Side-chain substitutions in a minibinder against a core-binding domain protein

The starting design is a helical minibinder of 66 residues, modelled against the core-binding (CB) domain-containing protein of a Calditrichota bacterium.

Target sequence: MNSYELINSYLDYLYHHQYPSQIIERRELTFNRFLKTYGELNHANIIDFMAANDFLRRRTYNLLKIDLICLLSFLRHHMLIDDSLFRQIDKEIDGF

Starting design: NEDKEQLLRDFKFAKKKMEEFLKQGKKSEAEFIFEDAKNELSYYEDDDEEIVELAKEFLEELKKLL

Predicted structure:
Amino acid sequence: MNSYELINSYLDYLYHHQYPSQIIERRELTFNRFLKTYGELNHANIIDFMAANDFLRRRTYNLLKIDLICLLSFLRHHMLIDDSLFRQIDKEIDGF
Amino acid sequence: NEDKEQLLRDFKFAKKKMEEFLKQGKKSEAEFIFEDAKNELSYYEDDDEEIVELAKEFLEELKKLL
């Protein structure tokens, strides 16, 4: 699956399970900005995305981090990404 | 306060979904909802002490379901 399909699968999951609309809207906005700028969900692009948003207020920056962690956890749970890729990114997102 | 209302809403959602999955025998899915809730509630770790304590209590309550 390409990165657009992976993210849409997650957003569909959130809608299907009736997540609070504030969470869905926030995560959708985060991922649409990511894909518009980078096009592919990979280790290097995630680092660049977090670095590019380093200027934000701490709480706003932390929401972007939470959105990415939740996406990656979903993709791992459904076996849509490799465990090694998940662990690498998860470790580095914690350092952000 | 808006943070407290949002925290309560997020807790109620997670509890409801976890209980639904557990009733269906889907423990792995309930554990995923718990991990997702844990990540979301980490947003409040820098909040007022009352909100921080409430978030911790909510996570402990969710964990007891598992």
């Amino acid at each position: 699956m390409n990165s657009y399909e992976l993210i849409n699968s997650y957003l569909d999951y959130l809608y299907h399970h009736q997540y609070p609309s504030q969470i869905i809207e926030r995560r959708e906005l985060t991922f649409n900005r990511f894909l518009k700028t980078y096009g592919e969900l990979n280790h290097a692009n995630i680092i660049d995305f977090m670095a590019a948003n380093d200027f934000l207020r701490r709480r706003t920056y932390n929401l972007l981090k939470i959105d990415l962690i939740c996406l990656l956890s979903f993709l791992r749970h459904h076996m849509l990404i490799d465990d090694s890729l998940f662990r690498q990114i998860d470790k580095e997102i914690d350092g952000f | 306060n808006e943070d407290k209302e949002q925290l309560l809403r997020d807790f109620k959602f997670a509890k409801k979904k976890m209980e639904e999955f557990l009733k269906q025998g889907k423990k792995s899915e309930a554990e995923f909802i718990f991990e997702d809730a844990k990540n979301e509630l980490s947003y409040y770790e820098d909040d007022d002490e009352e909100i921080v304590e409430l978030a911790k209590e909510f996570l402990e309550e969710l964990k007891k379901l598992l």

The binder's second helix supplies most of the contacts, running from an aromatic patch on the target (Tyr13, Phe74 and His77) past the target's Arg26 and Arg27. Its first helix lies against target residues His17, Tyr19 and Pro20, while acidic residues, including two in the loop after the second helix, pair with the target's Arg58 and Arg59. All structures and effects described here come from computation, and none has been measured. Each mutant is made from the running best, initially the starting design, and compared with it.

S42T, in the second helix, ranks worse. Serine and threonine both only graze the target's Ile66, and the mutant gains a hydrogen bond elsewhere, from binder Glu29 to target His77. The contacts do not explain the decline, although a β-branched residue such as threonine is generally less comfortable in a helix.

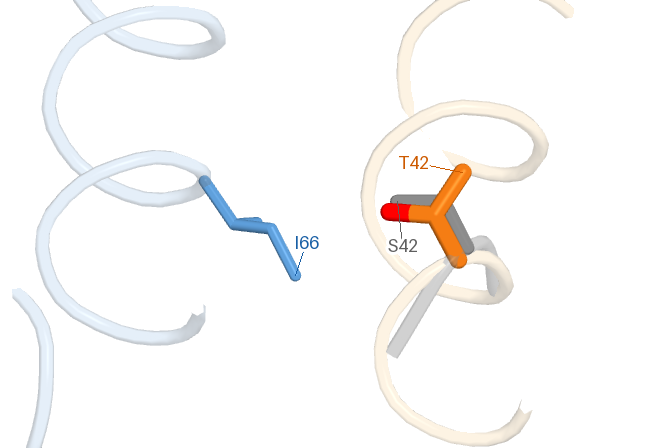
S42T beside target Ile66, with the old side chain in gray, the new one in orange and target residues in blue. Dashes in these pictures mark polar contacts in a single prediction; the text goes by what most predictions agree on, which may be fewer bonds.

E40K is predicted to be very harmful. The binder's Glu40, in the second helix, rests on target Ile23 and forms salt bridges with Arg26 and Arg27. With lysine, no reliable bound arrangement emerges, probably because a positive charge now faces two arginines.

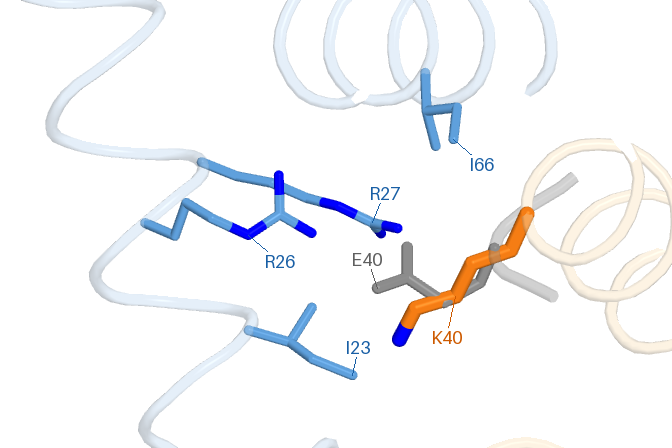
E40K with target Ile23, Arg26, Arg27 and Ile66.

In the first helix, F21Y is expected to reduce affinity sharply. Phenylalanine lies against the target's His17, whereas tyrosine hydrogen-bonds to it, and the binder's Lys17 loses its own bond to that histidine. The new hydroxyl may disturb a favorable ring contact, so an added hydrogen bond need not be a gain.

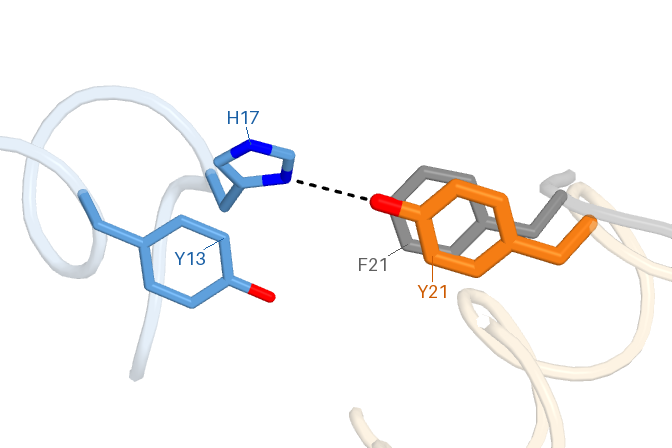
F21Y with target Tyr13 and His17.

E40R ranks far worse. Arginine keeps the contact with target Ile23, but both salt bridges disappear and its charge sits close to the target's Arg27. Elsewhere, binder Tyr43 gains contact with target Ile66, and binder Lys17 loses its bond to target His17. Taken with the lysine result, this points to charge as the main requirement at position 40.

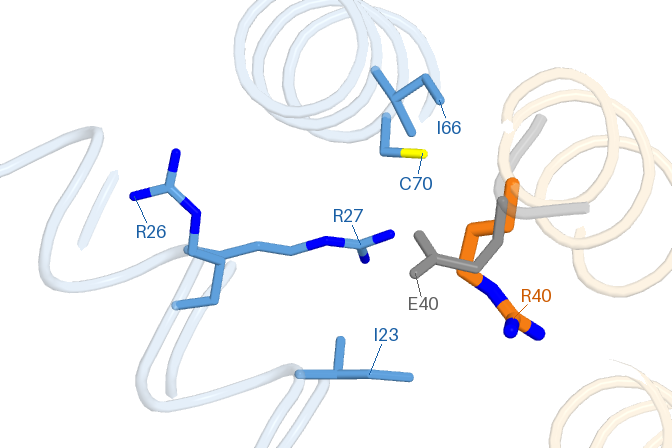
E40R with target Ile23, Arg26, Arg27, Ile66 and Cys70.

The loop substitution D46H is predicted to be harmful. Aspartate pairs with the target's Arg58, while histidine merely brushes Asn62. Loss of the salt bridge is the likely cost.

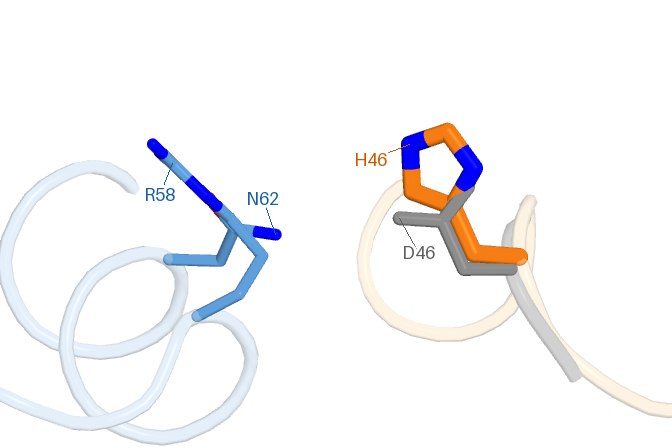
D46H with target Arg58 and Asn62.

Y43F, in the second helix, is predicted to be harmless but brings no gain, so tyrosine stays. Both rings lie on the target's Arg59 and Leu63, which suggests that the hydroxyl contributes little.

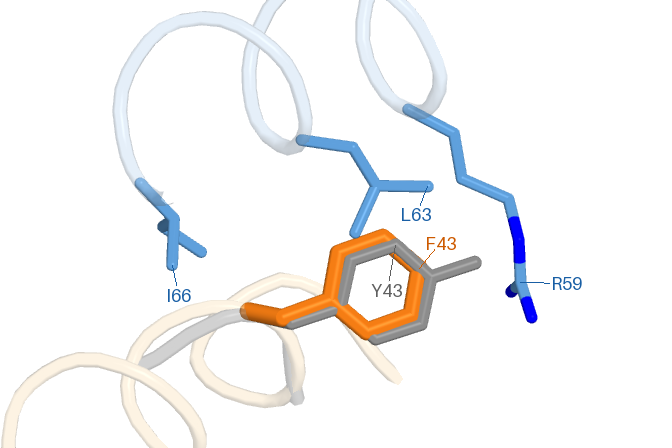
Y43F with target Arg59, Leu63 and Ile66.

A large reduction in affinity is expected for N39S. The binder's Asn39 fits against target Ile69 and Cys70 from the middle of the second helix. The shorter serine makes only glancing contact with these and Ile66, and presumably leaves the space underfilled.

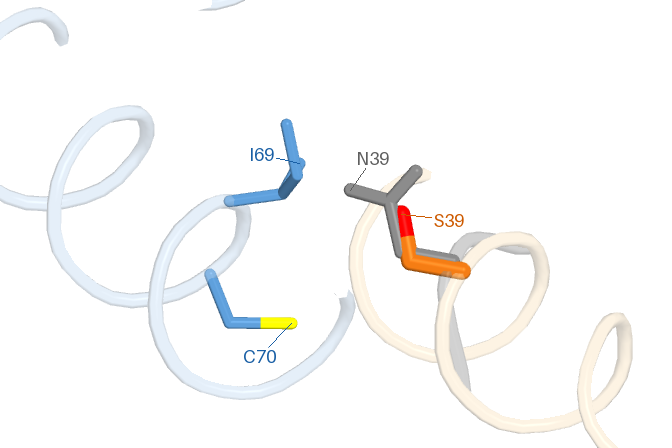
N39S with target Ile69 and Cys70.

D47N ranks worse. This loop aspartate forms a salt bridge with the target's Arg59, which asparagine hardly reaches. The two side chains are nearly the same shape, so the missing charge is the probable cause.

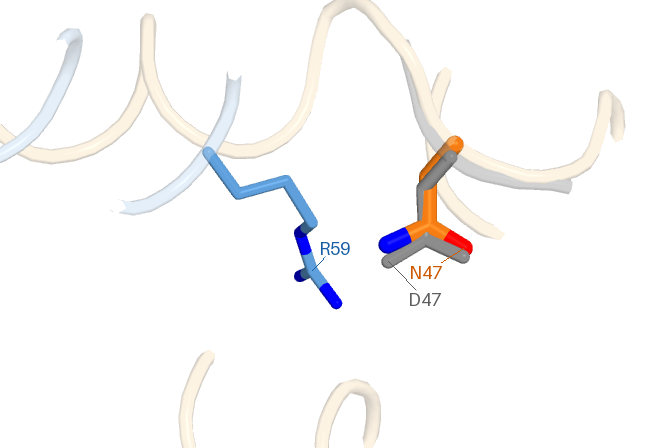
D47N with target Arg59.

F32K is predicted to be severely harmful. The binder's Phe32, in the second helix, nestles among target Tyr13, Ser73, Phe74 and His77, and the lysine mutant cannot be placed on the target with confidence. A flexible, charged chain is likely a poor replacement for a flat nonpolar ring in this largely aromatic site.

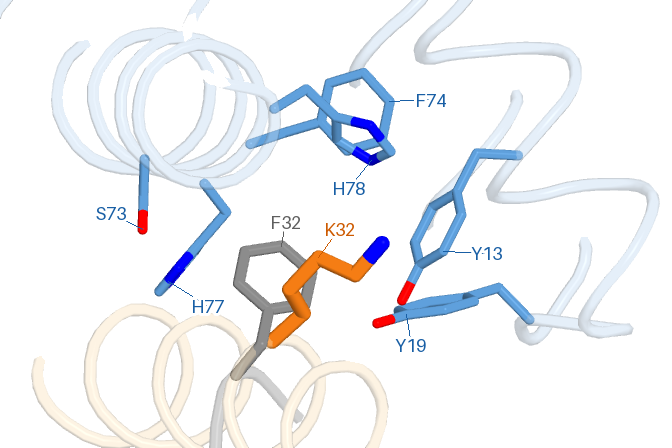
F32K with target Tyr13, Tyr19, Ser73, Phe74, His77 and His78.

D47S is expected to reduce affinity. Serine hydrogen-bonds to the target's Arg59 in place of the salt bridge, and binder Glu29 gains a bond to target His77. As with asparagine, a neutral polar group seems unable to stand in for the carboxylate.

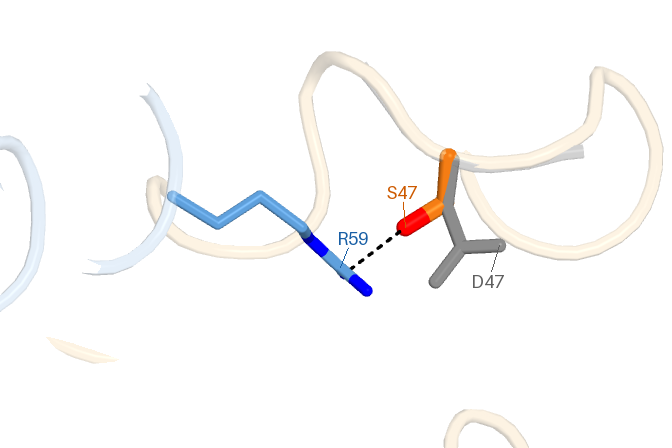
D47S with target Arg59.

F13S, in the first helix, ranks about level with the running best and is not retained. Phenylalanine covers the target's loop residues Tyr19 and Pro20, whereas serine reaches only Pro20. Meanwhile, binder Lys17 gains contact with target Tyr19 but loses its bond to His17, and binder Glu29 rests against and bonds to target His77. Either these shifts compensate or the ring was contributing little.

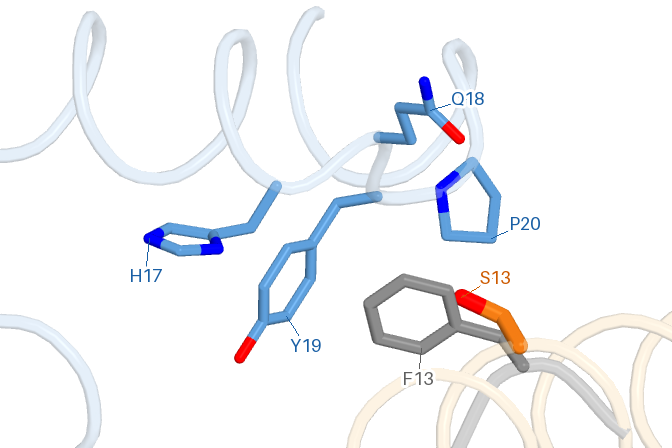
F13S with target His17, Gln18, Tyr19 and Pro20.

F13H is predicted to be helpful and becomes the running best. Histidine keeps the contacts with target Tyr19 and Pro20 and adds hydrogen bonding to the backbone of His17 and Gln18. A ring with a polar edge plausibly suits this spot, where a helix gives way to a loop and backbone groups are available. The bond from binder Glu29 to target His77 also appears, but it has accompanied poorer mutants too and is a less convincing explanation.

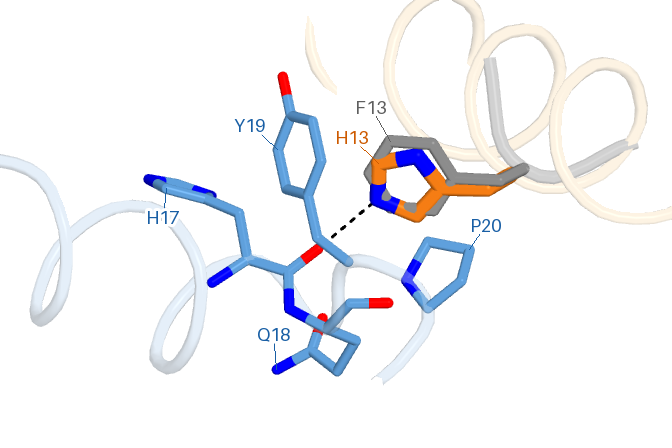
F13H with target His17, Gln18, Tyr19 and Pro20.

Y43R is expected to enhance affinity, and it is carried forward with His13. Arginine retains tyrosine's contact with target Leu63, gives up the one with Arg59 and brings its charge near the target's Arg26. Its long aliphatic stem can lie against a leucine much as a ring does, but the contacts do not account for the improvement, since neighboring positive charges would ordinarily repel.

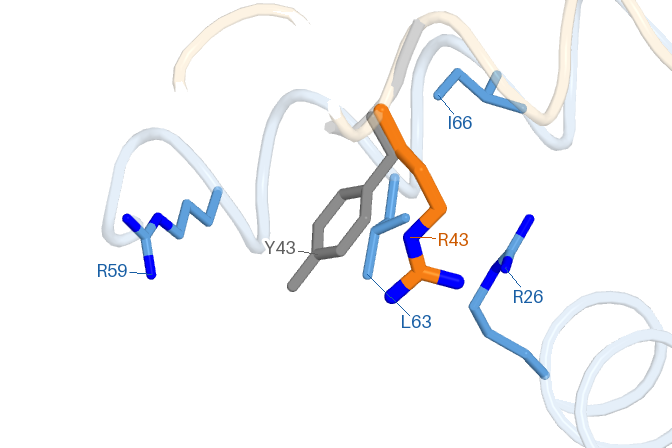
Y43R with target Arg26, Arg59, Leu63 and Ile66.

Next door, Y44F is predicted to be harmless, with no advantage, and is not kept. Tyrosine has no persistent contact with the target, and phenylalanine only skims its Arg59. Binder Glu40 comes near the like-charged target Asp67 without evident cost. Position 44 appears to be peripheral.

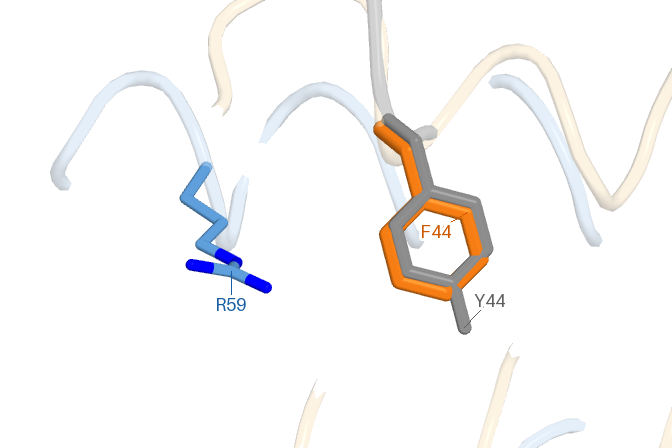
Y44F with target Arg59.

F21I ranks worse. Isoleucine loses the contact that phenylalanine makes with target His17 and finds no lasting replacement. A contact present in the running best, between binder Arg9 and target Pro20, also disappears. Together with the tyrosine result, this suggests that the site prefers the reach and flat face of an unsubstituted phenyl ring.

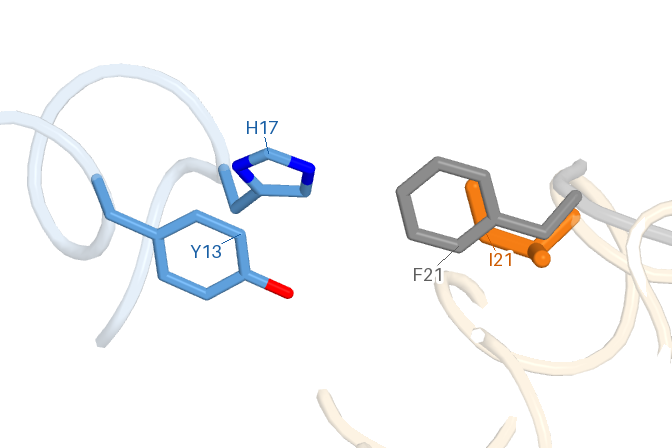
F21I with target Tyr13 and His17.

D36R is expected to reduce affinity greatly. The binder's Asp36, in the second helix, lies against target Tyr19, hydrogen-bonds to it and forms a salt bridge with Arg27. The arginine mutant yields no trustworthy model of the complex, probably because it puts a bulky positive group where a small negative one served both partners.

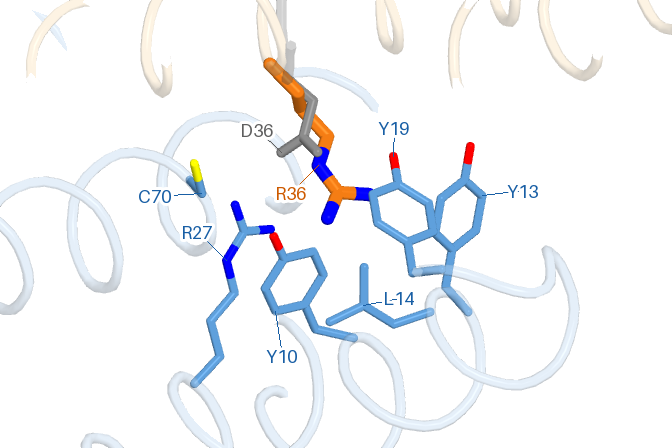
D36R laid onto the earlier design's pose, with target Tyr10, Tyr13, Leu14, Tyr19, Arg27 and Cys70.

H13W ranks about the same as the running best, so histidine remains. Tryptophan preserves the hydrogen bonding to the backbone of target His17 and Gln18 and the contacts with Tyr19 and Pro20. It also leans on Gln18, while binder Arg9 loses touch with target Pro20. Both rings carry an NH donor, which supports the inference that backbone bonding matters more here than size.

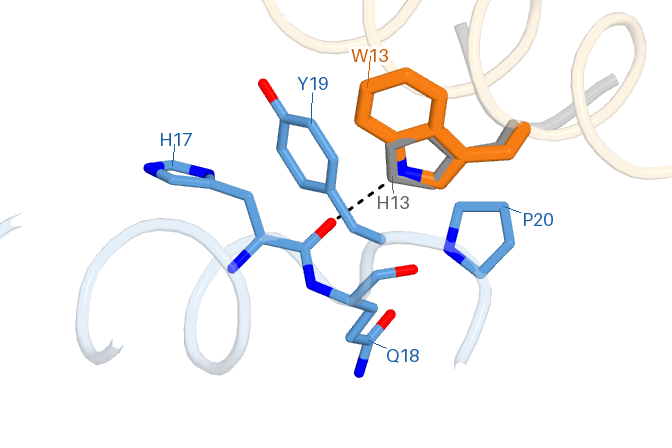
H13W with target His17, Gln18, Tyr19 and Pro20.

The best design overall is F13H/Y43R, which ranks far better than the starting design and has a confidently predicted interface.

Final design: NEDKEQLLRDFKHAKKKMEEFLKQGKKSEAEFIFEDAKNELSRYEDDDEEIVELAKEFLEELKKLL

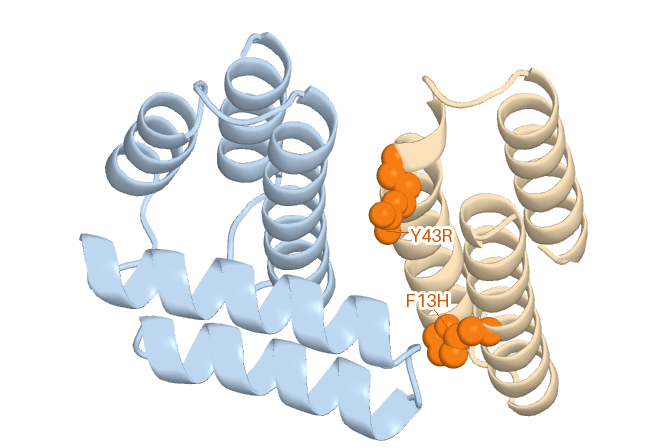
The final complex, with the target in pale blue, the binder in pale orange and the side chains changed by F13H/Y43R as orange spheres.

The predictions favor a binder whose second helix carries the interface. It needs a nonpolar ring, Phe32, for the target's aromatic patch, the acidic Asp36 and Glu40 for the target's Arg26 and Arg27, and enough bulk at position 39, supplied by asparagine, to reach target Cys70. On the first helix, the preferred residues are phenylalanine at 21, against target His17, and histidine or tryptophan at 13, able to bond to the target's backbone. Arginine is favored over tyrosine at binder position 43, beside target Leu63, for reasons that remain unclear.

The predictions weigh most heavily against positive charge at binder positions 32, 36 and 40, serine at 39 and tyrosine at 21, and more moderately against isoleucine at 21 and threonine at 42. They also favor keeping the binder's Asp46 and Asp47, though these were tested only in the starting design and their salt bridges to the target's Arg58 and Arg59 are not among the final model's contacts.